# Reviewing a minibinder against Ammecr1

The binder covered a surface of Schizosaccharomyces Ammecr1 made of a helix and two loops, where hydrophobic side chains lay among charged ones.

Target sequence: MEEKQYCYFCFEVVSATLEHRRIRNHADWKSWTDEVPLFVKFFFKQRLRKQLRGCIGTFQPRPLHVNLRYFSQQAAFHDDRFHPITVAELPFLECGIDLLVNFEPIDDPLDWVVGVHGLSIEFYVDRIRYSATYLPSVAAEQGWTQKETLLSLIRKSGFYGIPRNLKIQATRYQSSQVECSFEEYFKIVNRL

Starting 64-residue minibinder: MRYTPRVLATGPIRARNEAGRPTDFTVYLVLIRDDRGKAAAYLYYADDEADFRRFVADTIRSLQ

A model of the two together, with the target as the first chain:
Amino acid sequence: MEEKQYCYFCFEVVSATLEHRRIRNHADWKSWTDEVPLFVKFFFKQRLRKQLRGCIGTFQPRPLHVNLRYFSQQAAFHDDRFHPITVAELPFLECGIDLLVNFEPIDDPLDWVVGVHGLSIEFYVDRIRYSATYLPSVAAEQGWTQKETLLSLIRKSGFYGIPRNLKIQATRYQSSQVECSFEEYFKIVNRL
Amino acid sequence: MRYTPRVLATGPIRARNEAGRPTDFTVYLVLIRDDRGKAAAYLYYADDEADFRRFVADTIRSLQ
């Protein structure tokens, strides 16, 4: 419903770029001013298979319409793992958006639910700051426990020494996901 | 100010020691809570349980 409008907007941005035109005002997108970190994803769907086609985002909270506009273009055209999306591919695409929400500092770094929460940590060694984050899907996909995830984050932060007094500052958060097909988007914009 | 330690997790881990040799440690994740309810979690790779107990005592002492 309202969240699907974010996916429609991402498709509108990408379509407008490919068609060399201005984006249309099918929604009041400039009013989306909440500052939300997010990732925009595109998938290429063939019958029974759905393959990642691009995924770019940020942990920095900026106005939602700014992040959606920028990262839809980045995911579609500037993900170096893939060639830029073409106009011929549009009908086969699905758009997914991960909105990063419900950031909660936690005293116990294990007080989060695998498959539900992402985990972010921060700590200092000799006044050097180390930090790392995993999205909510990572621990579940790896088959990790909370403890295994925490130890993996320590290494991901770039710290390889012997922990001698790592005071761990941990934050759990969630991803609110919204998806739509290009076909759904196309129907909406052609009825306006 | 009183401090209450609680071990949240522990288990074996293999990591390089200060001499660079692979060594078996026991990892401890310990929550240290003060009597106002504020808490901090610490990760420590211990040689043995006595080493861990010394770390906790030293940490509590440093907080006072």

The binder's third strand paired with the target's backbone at Pro163, Leu166 and Ile168. From this strand, binder Leu43 reached the hydrophobic patch formed by target Leu151, Ile154, Pro163 and Leu166. The other strands met the target's Asp107–Leu110 loop, Lys147, Leu150, Ile162 and Arg164.

All structures and outcomes here were computed, not measured, with each effect resting on a model's assessment of the interface. Each step mutated the binder's best design so far and was compared with it.

## Step 1: A9L, E18L and L43Y

Predicted affinity fell sharply with A9L, E18L and L43Y, and the model could not place the binder reliably. Binder Glu18 had formed a salt bridge with target Arg164, which leucine cannot make, while tyrosine put a hydroxyl at a position facing the hydrophobic patch. Either could have hurt, as could enlarging binder Ala9 near target Lys147.

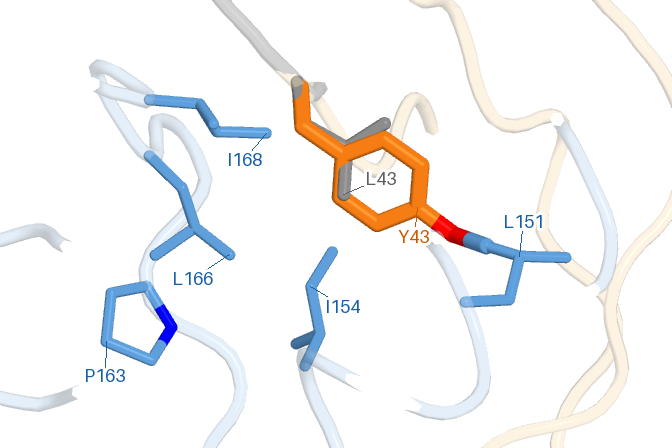
L43Y is shown with target Leu151, Ile154 and Leu166, with the old side chain gray, the new one orange and target residues blue. Here and below, any dashes link polar atoms that lie close in one sampled model; only those that persist from model to model count as bonds in the text.

## Step 2: V27I, Y44W and Y45K

The combination of V27I, Y44W and Y45K underperformed in silico, leaving the binding mode uncertain. Binder Val27 had only grazed target Lys147, and Tyr44 had rested against target Arg164. Binder Tyr45 had covered target Ile162 and Pro163, nonpolar partners that may suit a charged lysine poorly.

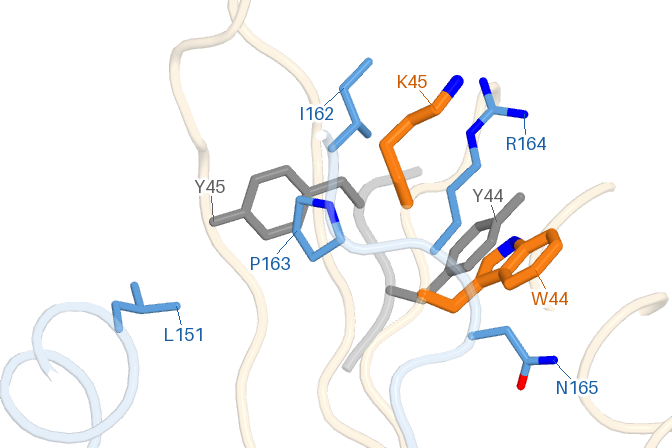
Y45K and Y44W appear beside target Ile162, Pro163, Arg164 and Asn165.

## Step 3: L8K, Y42L and Y45D

L8K, Y42L and Y45D brought a large decrease in predicted affinity, with no dependable pose. Binder Leu8 had lain against target Asp108, and Tyr42 against target Lys167. Aspartate at position 45 again offered a charge to a nonpolar surface, though its share of the loss could not be separated.

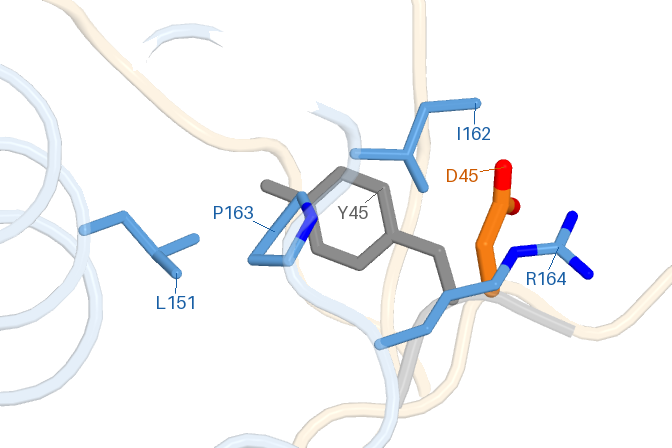
Y45D is drawn with target Ile162, Pro163 and Arg164.

## Step 4: V27W

With V27W alone, predicted affinity rose. Valine on the binder's second strand had hardly reached target Lys147, whereas tryptophan lay against both Lys147 and Leu151. The broad indole probably filled space along the target helix, covering the leucine and the lysine's hydrocarbon stem.

The gain came despite binder Thr10 losing its backbone hydrogen bond to target Lys147, and binder Leu43 losing contact with target Leu151. V27W was carried forward.

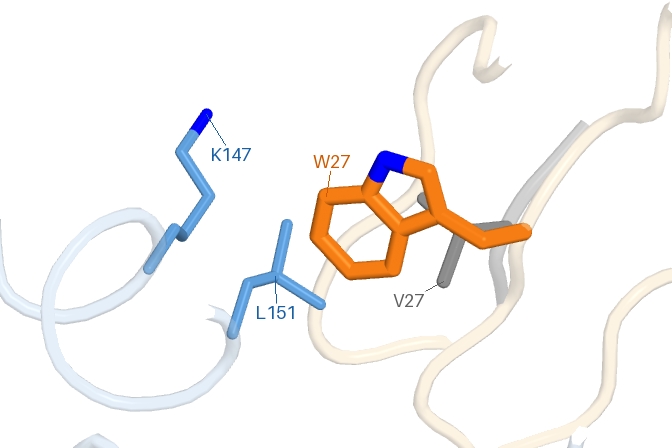
V27W is shown next to target Lys147 and Leu151.

## Step 5: L8F and E18D

The pair L8F and E18D underperformed badly in silico, and its placement was unresolved. Aspartate kept the charge of binder Glu18 but may have been too short to bridge to target Arg164. The phenylalanine ring might equally have fitted poorly where leucine had met target Asp108.

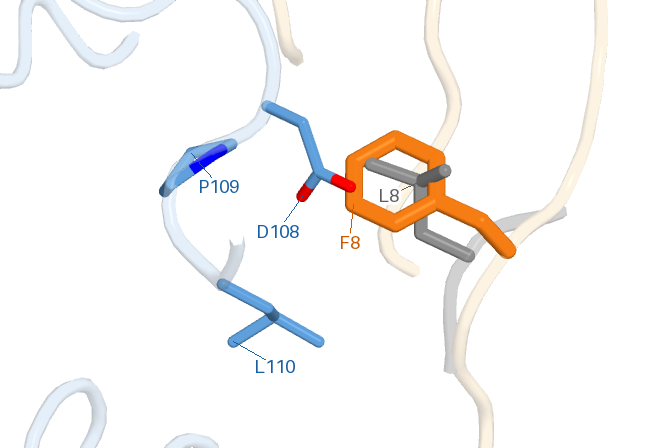
L8F appears with target Asp108, Pro109 and Leu110.

## Step 6: N17T, F25L and L43F

Predicted affinity decreased steeply with N17T, F25L and L43F. Binder Phe43 kept leucine's contacts and added target Leu151 and Ile168. However, binder positions 17 and 25 still only brushed target Ile162, position 25 lost its faint touch on Arg164, and binder Glu18 lost its salt bridge to that arginine. Fuller packing at one site did not rescue the combination.

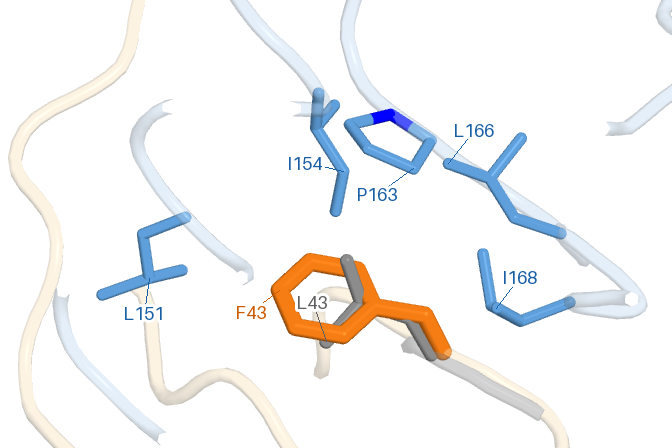
L43F is drawn among target Leu151, Ile154, Pro163, Leu166 and Ile168.

## Step 7: L8V, A9I and Y44H

L8V, A9I and Y44H produced a large fall in predicted affinity and no trustworthy complex. Binder Tyr44 had packed against and hydrogen-bonded to target Arg164, which the shorter histidine might not reproduce. The other mutations put branched side chains on the first strand, where the originals had met target Asp108 and Lys147.

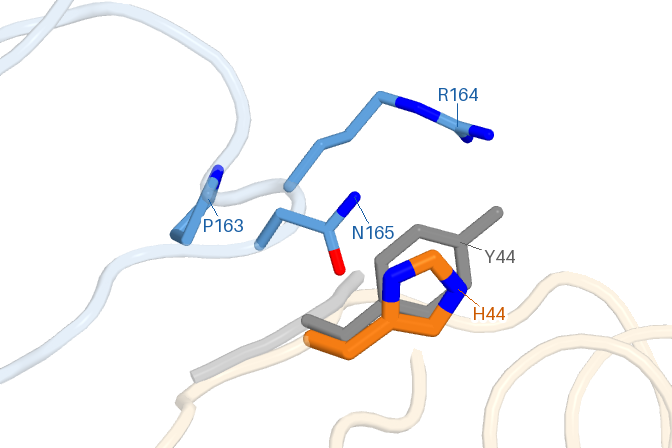
Y44H is shown near target Pro163, Arg164 and Asn165.

## Step 8: A40V

A40V by itself lowered predicted affinity greatly, and the model no longer settled on a pose. Binder Ala40 had touched target Lys167 and sat next to Ala41, which paired with the target's backbone. A larger side chain may have disturbed this close approach or the binder's own fold.

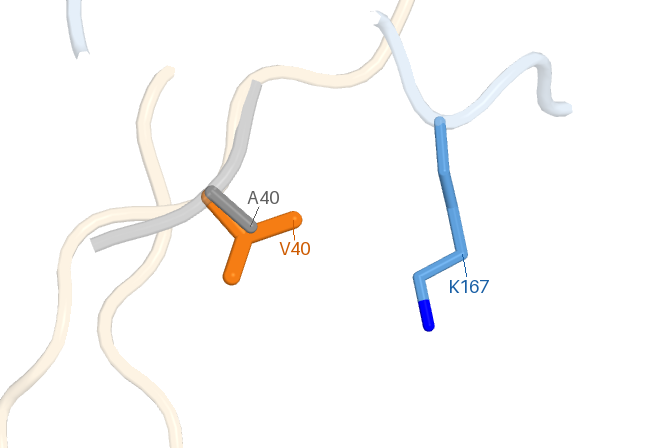
A40V appears beside target Lys167.

## Step 9: L43F and F55K

Together, L43F and F55K outperformed the best design so far in silico. Binder Phe43 gained target Leu151 and Ile168, gave up Pro163, and kept Ile154, Leu166 and the backbone bond to Leu166. The ring plausibly filled the hydrophobic patch more fully.

On the binder's helix, Phe55 had rested on target Asn165, while Lys55 only skimmed Arg164. Binder Tyr44 gained contact with Asn165, but Arg164 lost its salt bridges to binder Asp47 and Asp51 and its backbone hydrogen bond from Tyr45. Because L43F had also appeared in the unfavorable step 6, its value evidently depended on its companions, or F55K supplied the gain. Both mutations were kept.

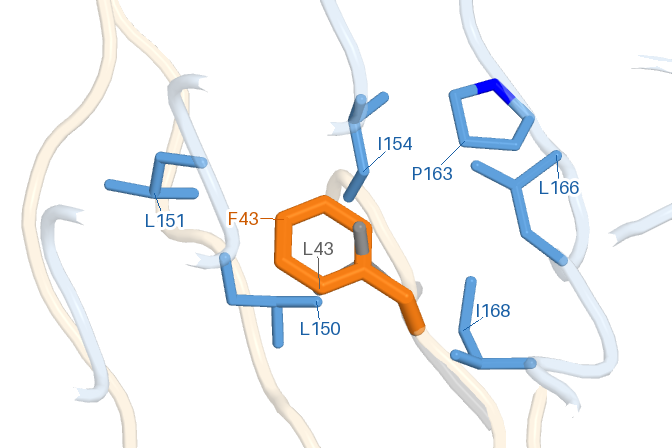
L43F is shown with target Leu150, Leu151, Ile154, Leu166 and Ile168.

## Step 10: Y45R

Predicted affinity fell a long way with Y45R alone. Tyrosine had covered target Ile162 and Pro163, but arginine retained only Ile162, and binder Ala9 lost contact with target Lys147. This suggested that the site preferred an uncharged side chain, consistent with the earlier lysine and aspartate variants.

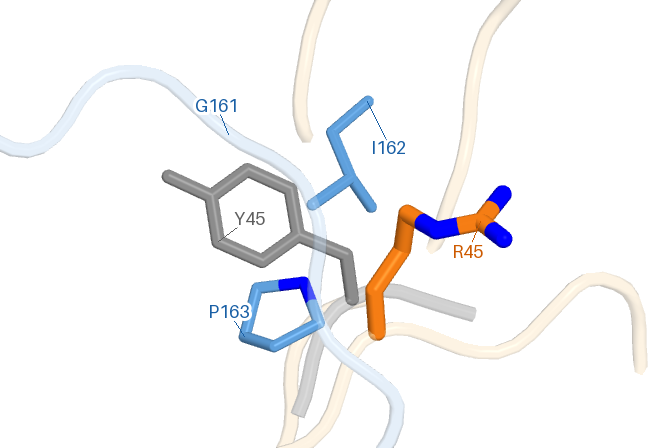
Y45R is drawn against target Gly161, Ile162 and Pro163.

## Step 11: R16V and A40L

The variant carrying R16V and A40L strongly underperformed in silico and could not be positioned with confidence. Binder Arg16 and Ala40 had made only marginal contact, with target Ile162 and Lys167 respectively, so those contacts explained little. Given step 8, added bulk at position 40 was the likelier cause.

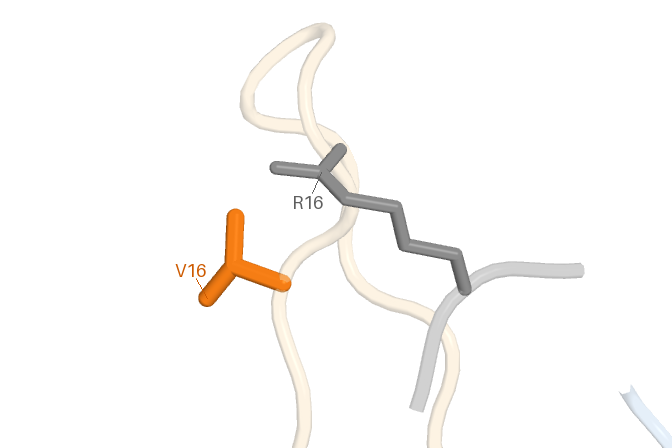
R16V is laid onto the earlier design's pose, with no target residue close enough to draw.

## Step 12: F25W, L31V and F43A

F25W, L31V and F43A cut predicted affinity heavily, leaving no reliable arrangement of the chains. Alanine removed the ring that had spanned target Leu151, Ile154, Leu166 and Ile168, probably leaving a cavity. The mutations at binder Phe25, which had touched target Ile162, and Leu31, which had touched Asp107, may also have contributed.

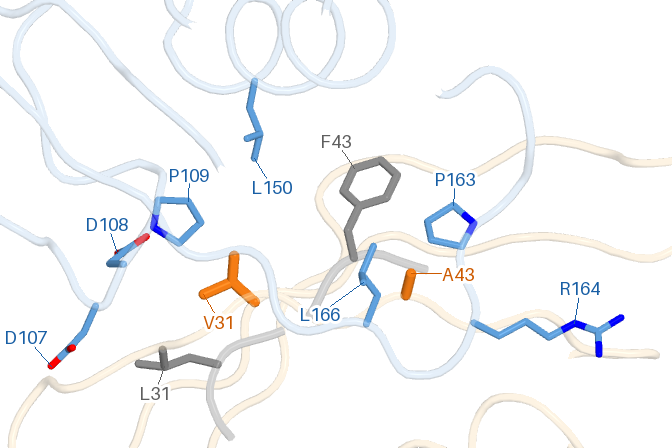
F43A and L31V appear with target Asp107, Pro109, Leu150 and Leu166.

## Step 13: A9I, L31R and A39Q

A large drop in predicted affinity followed A9I, L31R and A39Q, and the pose was uncertain. Binder Ala9 had fitted against target Lys147, and Leu31 and Ala39 both against Asp107. Arginine could in principle complement that aspartate, but enlarging all three side chains may have crowded the interface.

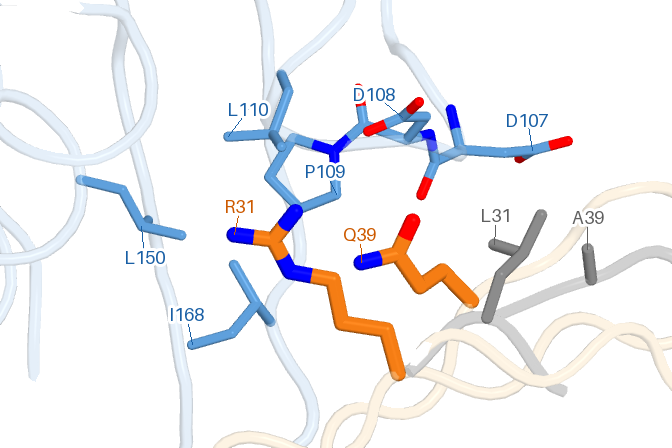
A39Q and L31R are laid onto the earlier design's pose near target Asp107, Asp108 and Pro109.

## Step 14: R16F, A41T and Y45F

With R16F, A41T and Y45F, predicted affinity decreased substantially. Binder Thr41 kept alanine's contacts and added a hydrogen bond to the backbone of target Asp107, but binder Leu31 and Ala39 both lost their packing on that residue. Threonine may therefore have displaced the loop.

Binder Phe45 still covered target Ile162 and Pro163 and made a backbone bond to Pro163, while position 16 remained peripheral. The added hydrogen bonds did not make a better design.

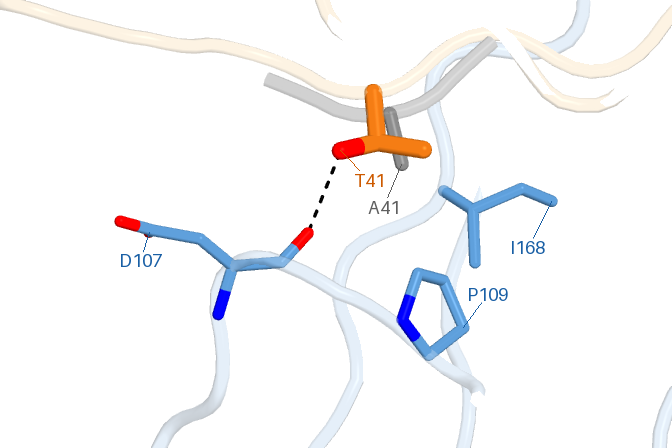
A41T is shown with target Asp107, Pro109 and Ile168.

## Step 15: L8W and F43N

L8W with F43N underperformed by a wide margin in silico, yielding no credible pose. Asparagine put a small polar amide where binder Phe43 had filled the hydrophobic patch, a likely mismatch. Tryptophan simultaneously added bulk where binder Leu8 had met target Asp108.

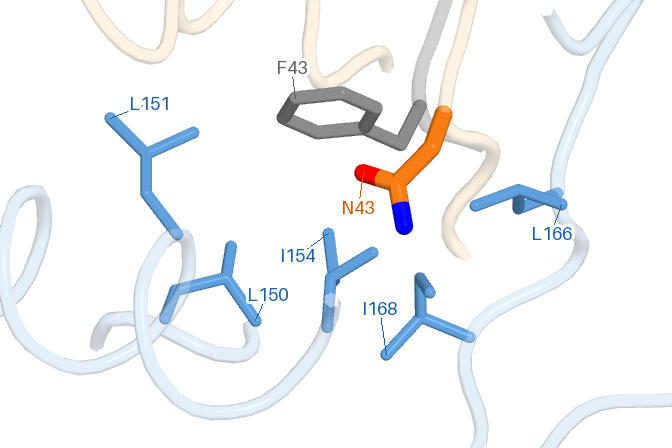
F43N is laid onto the earlier design's pose among target Leu151, Ile154, Leu166 and Ile168.

## Step 16: L31R and F43M

Predicted affinity fell markedly with L31R and F43M, and the binder shifted on the target. Binder Met43 held target Leu166 and Ile168 but lost the helix residues Leu151 and Ile154. Binder Arg31 merely grazed target Asp108, whereas leucine had packed on Asp107. The flexible methionine may have anchored the sheet less well than the ring.

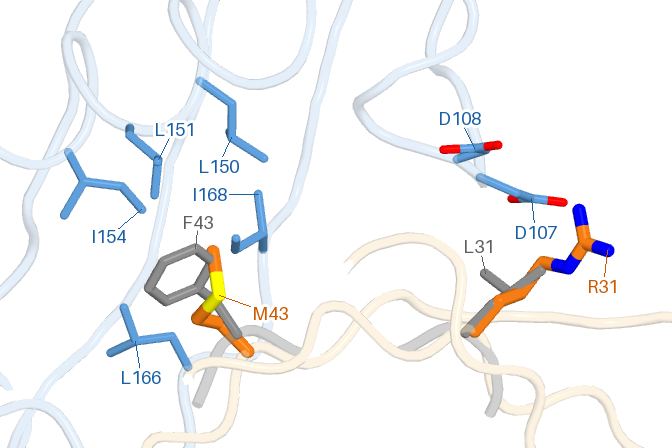
F43M and L31R are drawn with target Asp107, Asp108, Leu151, Ile154 and Leu166.

## Step 17: L31R, Y45V and D47E

L31R, Y45V and D47E increased predicted affinity, and all were kept. Binder Arg31 preserved the packing on target Asp107 and added a salt bridge to it. Binder Val45 still covered target Ile162 and Pro163, so an aromatic ring was not required there. Loop position 47 had no steady target contact before or after, and binder Thr59 gained a hydrogen bond to target Asn165.

The salt bridge was a plausible source of the gain, but it was not isolated. L31R had also been part of steps 13 and 16, so it seemed to need suitable surroundings.

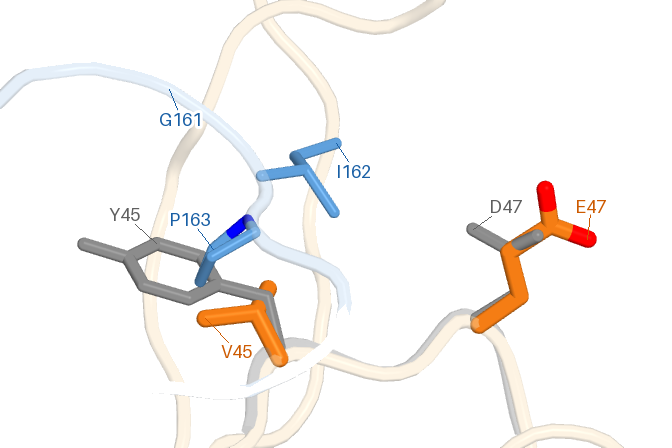
Y45V and D47E are shown with target Gly161, Ile162 and Pro163.

## The final design

The design from step 17 was the best overall, carrying V27W, L31R, L43F, Y45V, D47E and F55K. Its predicted affinity was far above that of the starting design, and its interface was modelled with confidence.

Final sequence: MRYTPRVLATGPIRARNEAGRPTDFTWYLVRIRDDRGKAAAYFYVAEDEADFRRKVADTIRSLQ

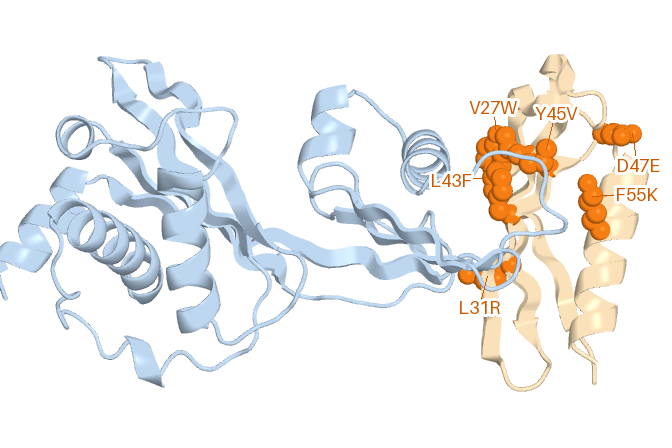
The final complex has the target in pale blue and the binder in pale orange, with side chains that differ from the start as orange spheres.

## What this target wants

The predictions favored a binder strand paired with the backbone of target Leu166 and Ile168, with large hydrophobic side chains covering the neighboring helix. Tryptophan at binder position 27, against target Lys147 and Leu151, was the only gain traced to a single mutation. Phenylalanine at 43 fitted the central patch, while variants with alanine, asparagine, methionine or tyrosine there fared poorly, always alongside other mutations. Binder Leu29, never varied, covered target Pro109, Leu110 and Leu150.

Toward the edges, the predictions favored an uncharged residue such as valine or tyrosine at binder position 45, over target Ile162 and Pro163. Arginine at 31 suited the best design, where it could reach target Asp107.

The clearest things to avoid were charge at binder position 45 and added bulk at 40. More tentatively, the predictions favored leaving binder Leu8, Glu18 and Phe25 alone and keeping alanine at 9, 39 and 41, since these positions were changed only in unfavorable combinations.